The target is an ArsR family transcriptional regulator from the FCB group.

Target sequence: MNNSIIEEYKLHANLMKALSHTTRLFIVNELAITPRCVNDLTKMVDVDISTMSKHLSILKNADIVCGKKQGNKIYYELKMKCVLDFFNCANKIIKTK

Starting nanobody binder, numbered sequentially along the chain: EVQLVESGGGLVQPGGSLRLSCAASGRSFYNYRIGWYRQAPGKGRELVAGILGFNGYTGYADSVKGRFTISRDNAKNTLYLQMNSLRPEDTAVYYCAFHSYDKNYGSDEDYKYWGQGTLVTVSS

A model of the two together, with the target as the first chain:
């Protein structure tokens, strides 16, 4: 593999690592419906704020979510909406009737 | 082509209940984000509740959480909104909408399918 192909695979591998956690998949599903702040998400998952902030940072660094300041809070929203298309496709195969 | 027909709106007293229906034709719910939106007079359109077609995940606006329940019947290709403990501030035209998962960033409005709306009035 040449270096440009390896760099692309590294980017894709990092994306998959960011999605490889049930809590982060929950966050993606919630943010697909509506933006949420860290406190909202923490209440829904019942984890501490520092744990939730780490999950959001992992998703943000992978460009899956973005944060926008609204008043004195940061609201997160789904940036990479096409992640849902991947799971839609996967479910059609995995859940074959 | 998707067609959406909302029904179930009407006049109801505060504390009452209504159930809205949205019949869809042309497409399965599976491939869409689907939801209920509302628009009060002089205000913008806001999300009320949504459901992801492929896995049934539901989400709610804070203003309706605990009072409203979104659901679907895949066999009838119909979306429902059960509205309980209704308040005057819930008065609005309610719309159902479908939105493709693959719609990216620049043209979300161009890929949504909307119904005609059904009026809900919560008053004495």
């Amino acid at each position: 593999m040449n270096n440009s192909i390896i760099e692309e695979y590294k980017l894709h591998a990092n994306l998959m690592k960011a999605l490889s956690h049930t809590t982060r998949l929950f966050i993606v599903n919630e943010l697909a419906i509506t933006p949420r702040c860290v406190n909202d998400l923490t209440k829904m998952v019942d984890v501490d704020i520092s744990t939730m902030s780490k999950h959001l940072s992992i998703l943000k660094n992978a460009d899956i979510v973005c944060g926008k300041k609204q008043g004195n809070k940061i609201y997160y929203e789904l940036k990479m909406k096409c992640v849902l298309d991947f799971f839609n496709c996967a479910n059609k195969i995995i859940k074959t009737k | 082509e998707v067609q959406l027909v909302e029904s179930g709106g009407g006049l109801v007293q505060p504390g009452g209940s209504l159930r809205l229906s949205c019949a869809a034709s042309g497409r399965s719910f599976y491939n869409y984000r689907i939801g209920w939106y509302r628009q009060a007079p002089g205000k913008g359109r806001e999300l009320v509740a949504g459901i992801l077609g492929f896995n049934g995940y539901t989400g709610y606006a804070d203003s309706v959480k605990g009072r409203f329940t979104i659901s679907r019947d895949n066999a009838k290709n119909t979306l429902y909104l059960q509205m309980n403990s209704l308040r005057p501030e819930d008065t609005a035209v309610y719309y159902c909408a479908f939105h493709s998962y693959d719609k990216n960033y620049g043209s979300d409005e161009d890929y949504k399918y909307w119904g005609q709306g059904t009026l809900v009035t919560v008053s004495s």

Every structure and binding outcome here was computed, and none was measured.

Our first design combined G50D and Y57L in the binder's CDR2. G50 had grazed target I33, while Y57 had rested against F26, N29, E30 and I33 and hydrogen-bonded to E30. On a quick pass, the pair seemed to hurt predicted binding relative to the baseline, our best design so far. No reliable pose emerged. Leucine cannot make that hydrogen bond, and aspartate may have been awkward beside a hydrophobic residue, but either could have been responsible.

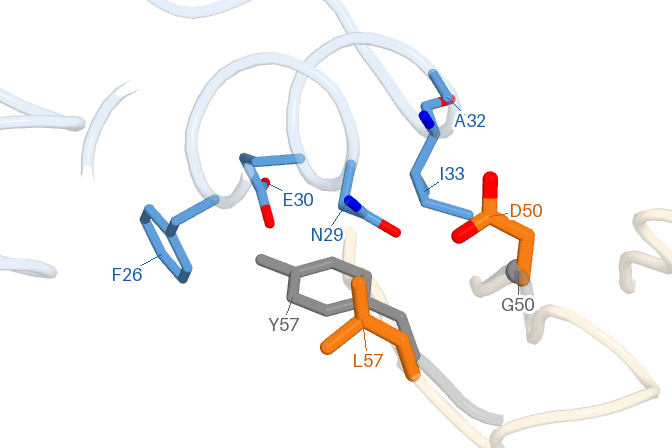
G50D and Y57L overlaid on the earlier pose near target F26, N29, E30 and I33, with old side chains gray, new ones orange and target residues blue. Each close-up shows one of several predicted models, with close polar atoms joined by dashes; the text goes by what most predictions agree on, which may be fewer bonds.

Next came T58R, at a CDR2 threonine that only brushed target E30. After this mutation, the binder was predicted to hold on more loosely than the baseline. Its placement became uncertain, and the contacts did not explain why.

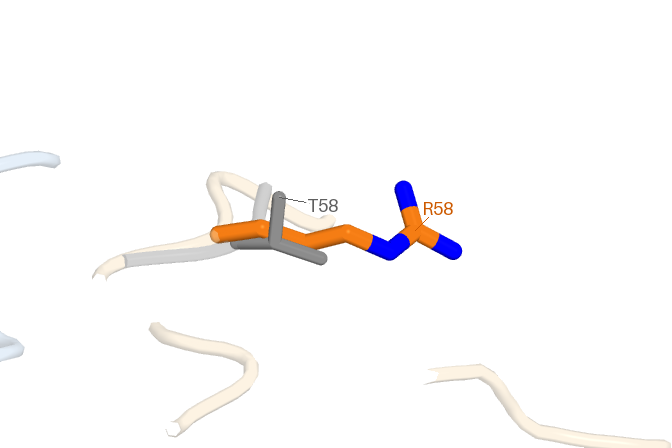
T58R overlaid on the earlier pose, with no target residue close enough to draw.

We then paired G59R in CDR2 with Y105E in CDR3. G59 had lightly touched target E30 and I33, and Y105 had skimmed K79 and M80. Engagement was predicted to be impaired. The complex had no dependable pose, perhaps because arginine needed more room than glycine had left.

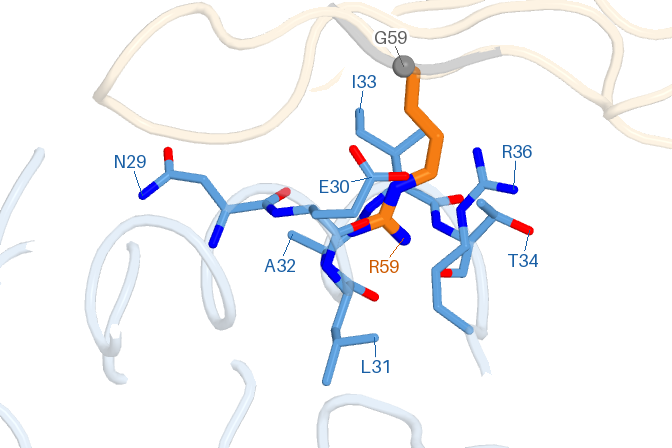
G59R overlaid on the earlier pose near target E30, I33, T34 and R36.

Y101W enlarged a CDR3 ring that lay against target L84 and D85. According to the prediction, this variant bound about as well as the baseline. Tryptophan kept the L84 contact and hydrogen-bonded to D85, apparently an even trade, and we kept tyrosine.

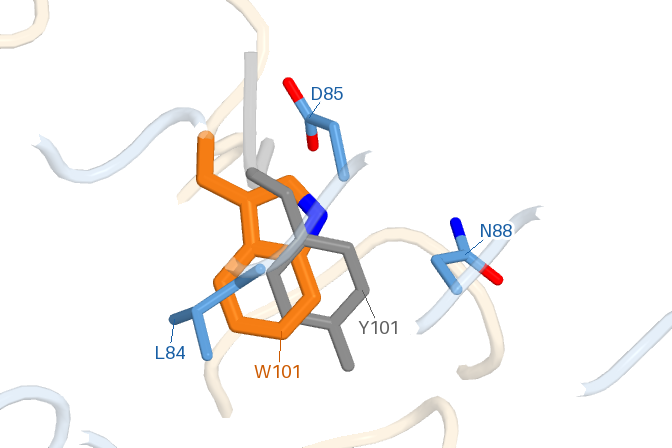
Y101W beside target L84, D85 and N88.

G59F and Y105S revisited the binder's light contacts with target E30 and I33 and with K79 and M80, respectively. This binder was expected to stick less well than the baseline. Again there was no trustworthy pose. Crowding at 59 was plausible, although both designs that enlarged it had also removed Y105.

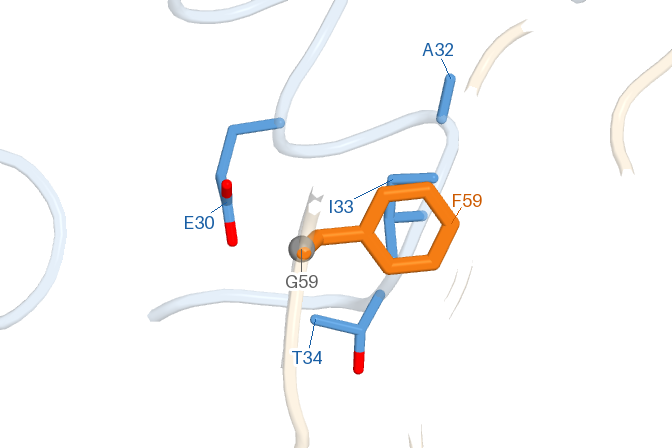
G59F overlaid on the earlier pose near target E30, A32, I33 and T34.

F54W changed the CDR2 phenylalanine nestled against target L84, F87 and N88. In its presence, predicted binding appeared diminished. The binder could not be placed with confidence, suggesting that the double ring fitted this patch poorly.

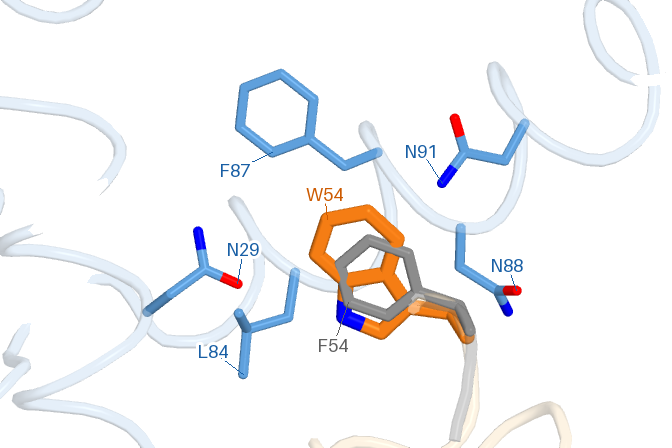
F54W with target N29, L84, F87, N88 and N91.

F54Y altered the same ring, together with K103R at a CDR3 lysine that grazed target K81. At first look, the pair seemed to help predicted binding, and it became the baseline. Y54 retained the packing on L84, F87 and N88 and added a hydrogen bond to target N29, while R103 found no lasting partner. Binder K65 also no longer sat near the like-charged target R36. The new hydroxyl was the likelier explanation, though it was never tested alone.

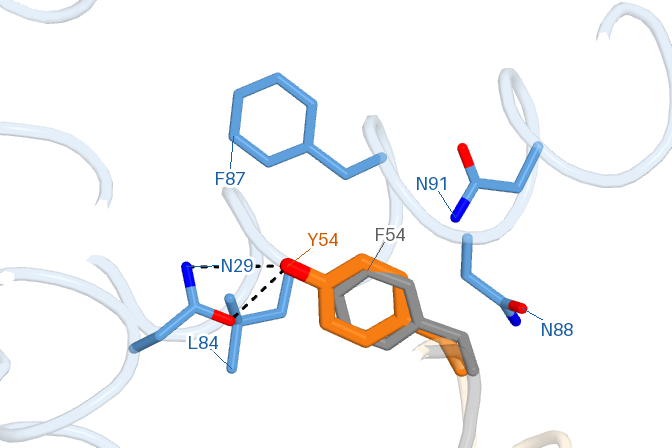
F54Y among target N29, L84, F87, N88 and N91.

Then came Y30L in CDR1 with G59I. Binder Y30 had leaned on target N88 and K92, and G59 still brushed E30 and I33. The modelled grip was far looser than the baseline's. No convincing pose remained, consistent with crowding at 59, although the leucine could have contributed.

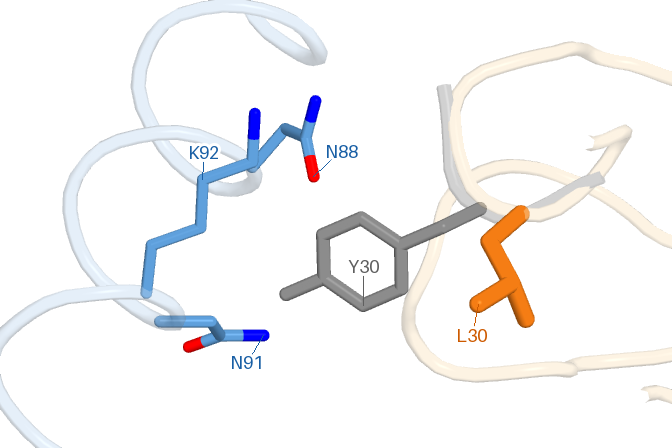
Y30L overlaid on the earlier pose near target N88, N91 and K92.

G59A put just a methyl group beside target E30 and I33, while D108Y replaced a CDR3 aspartate salt-bridged to target K81. Engagement was predicted to be preserved, and the baseline stayed. A59 packed against I33, and Y108 against target C82. Position 59 apparently had room for something small, and new packing may have offset the lost bridge.

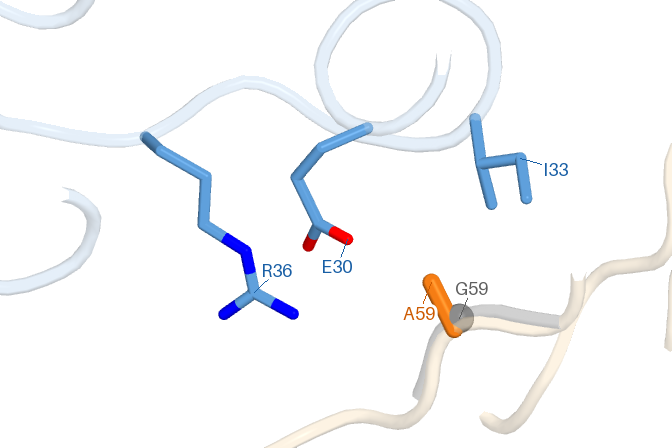
G59A near target E30, I33 and R36.

We next combined Y57H and D108G, changing the ring spread over target F26, N29, E30 and I33 and the aspartate paired with K81. The prediction had this variant binding better than the baseline, so both mutations were carried forward. Histidine gave up I33 but kept the other packing and the E30 hydrogen bond, and G108 only grazed K81. Elsewhere, binder Y30 hydrogen-bonded to the target's N88 backbone, and Y54 reached N91. Smaller residues may have let the binder settle differently, but neither mutation could take sole credit.

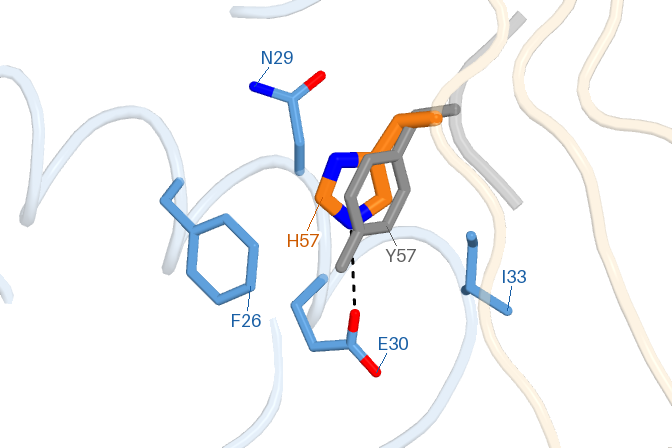
Y57H against target F26, N29, E30 and I33.

Y54S removed the ring that hydrogen-bonded to target N29 and covered L84, F87, N88 and N91. This binder was predicted to stick less well than the baseline. Serine contacted only N88, where it made a hydrogen bond, and binder Y105 gained packing on target C82. A hydroxyl without the ring probably could neither cover the hydrophobic patch nor reach N29.

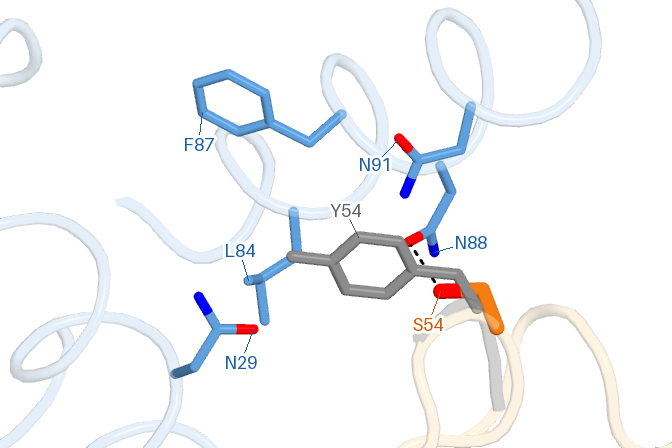
Y54S with target N29, L84, F87, N88 and N91.

R33L replaced a CDR1 arginine whose positive charge sat near target K81. Predicted binding appeared unaffected, and we kept arginine. Leucine packed on target I33, and binder R103 formed a salt bridge with D85, but Y30 lost its bond to N88 and Y101 its packing on L84. Those gains and losses may have cancelled.

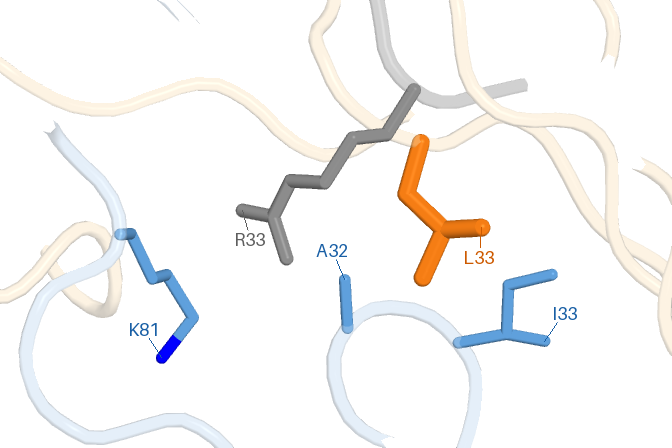
Binder R33L near target A32, I33 and K81.

N55M and S107I changed a CDR2 asparagine hydrogen-bonded to target N29 and a CDR3 serine whose backbone bonded to K81. A quick assessment suggested that they hurt predicted binding badly. No credible pose was found. Methionine may have been a poor substitute in a polar contact, or branched isoleucine may have disturbed the loop.

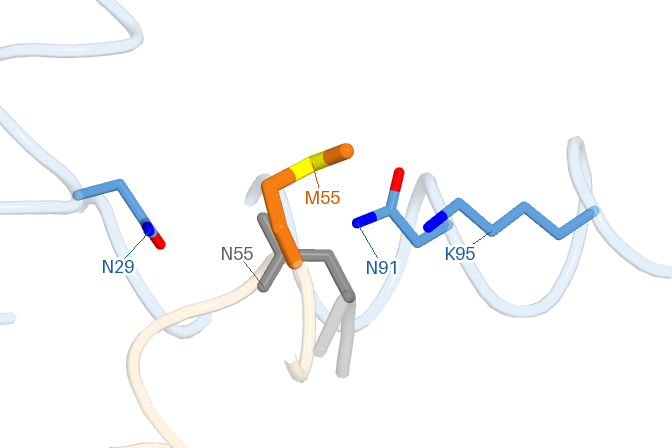
N55M near target N29, N91 and K95.

G59I then returned with G108D. These glycines had lightly touched the target, G59 at E30, I33 and R36, and G108 at K81. Afterwards, the binder was predicted to hold on far more loosely than the baseline. The pose was unresolved. Because earlier baselines had accommodated D108, suspicion fell mainly on the bulk of I59.

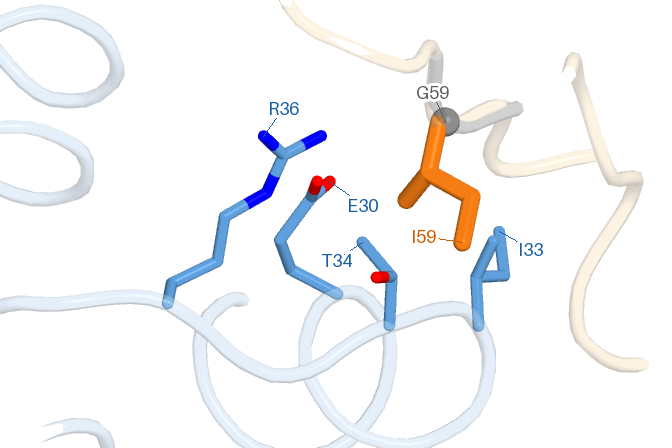
G59I overlaid on the earlier pose near target E30, I33, T34 and R36.

G106P changed a CDR3 glycine with no persistent target contact. Engagement was predicted to be enhanced, and this became the baseline. Proline only skimmed target K79, K81 and C82. However, binder R33 now packed on target I33 and hydrogen-bonded to its backbone, while Y30 left N88 and K92 to bond with D85. Proline restricts the backbone, so it may have held CDR3 in a favorable shape.

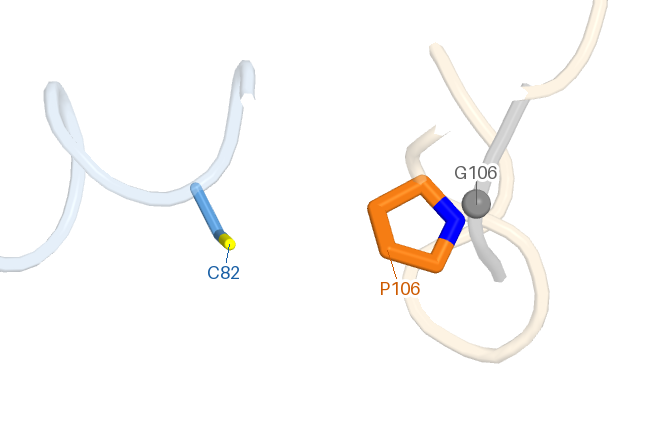
G106P beside target C82.

Y32W and N55T followed. Binder Y32, in CDR1, had rested on target K81, and N55 had bonded to N29. According to the prediction, this variant bound far worse than the baseline. Threonine kept the N29 bond, but tryptophan had no stable contact. Binder D110 packed on K81 instead, and Y30 lost its bond to D85. A disturbed CDR1 seemed likely, though threonine could not be cleared.

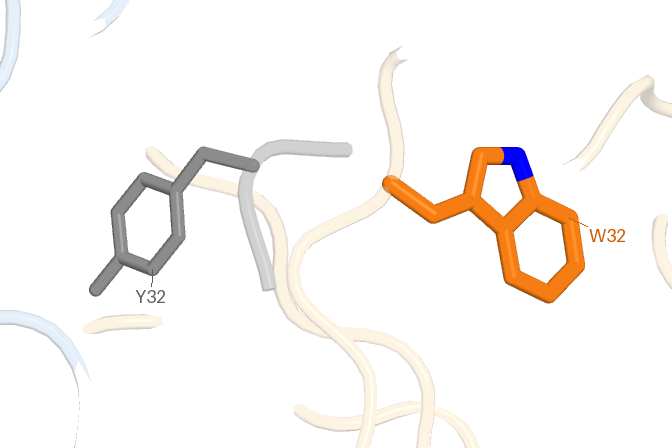
Y32W, with the old binder overlaid on the new pose and no target residue close enough to draw.

We retried R33L now that the arginine packed on target I33 and bonded to the backbone of A32 and I33. This binder was expected to stick about as well as the baseline, which stayed. Leucine kept the packing without the hydrogen bonds, and binder S107 lost its packing on target K79. The nonpolar contact was apparently enough here.

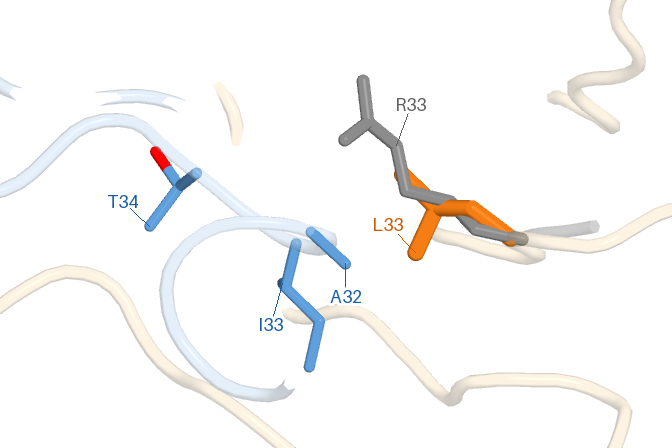
Binder R33L beside target A32, I33 and T34.

Y30G removed the binder tyrosine that packed against and hydrogen-bonded to target D85. With this mutation, predicted binding appeared enhanced, and we kept it. Glycine made no lasting target contact, so the contacts did not explain the gain. Perhaps CDR1 sat more comfortably with less bulk or a freer backbone.

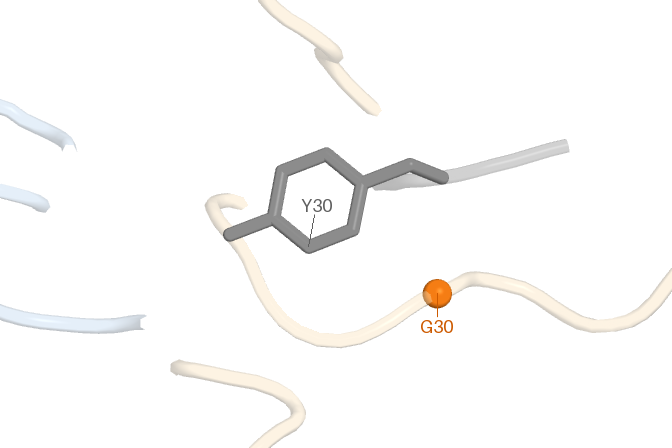
Y30G, with the old binder overlaid on the new pose and no target residue close enough to draw.

That design was the best overall, carrying Y30G, F54Y, Y57H, K103R, G106P and D108G. It had a confidently modelled interface and was predicted to bind far better than the start.

Final sequence: EVQLVESGGGLVQPGGSLRLSCAASGRSFGNYRIGWYRQAPGKGRELVAGILGYNGHTGYADSVKGRFTISRDNAKNTLYLQMNSLRPEDTAVYYCAFHSYDRNYPSGEDYKYWGQGTLVTVSS

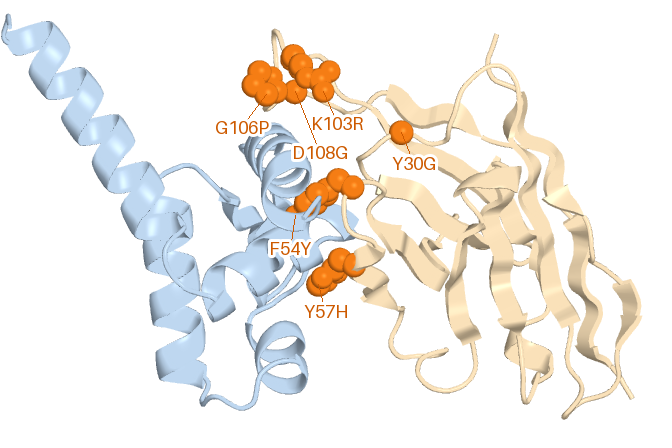
The whole final complex, with the target pale blue, the binder pale orange and side chains that differ from the start as orange spheres.

So what did this target want? The predictions favored a CDR2 with tyrosine at 54, covering target L84, F87 and N88 and bonding to N29. Alongside it, binder L52 packed on N29, A32 and I33, N55 offered a polar partner for N29, and H57 provided a ring for F26 and a hydrogen bond for E30. At binder position 33, either arginine or leucine served to pack on target I33.

Around target K81, C82 and D85, the predictions favored proline at binder 106 and accepted either tyrosine or tryptophan at 101. In the final model, binder Y32 lay on K81 and L84, the G108 backbone bonded to K81, and complementary charges paired R103 with D85 and D110 with K81, although those bridges were not tested separately.

The predictions also favored glycine over tyrosine at binder 30, and argued against tryptophan or serine at 54 and arginine at 58. With less certainty, because the mutations came in pairs, they argued against anything larger than alanine at 59 and against replacing Y32 or N55.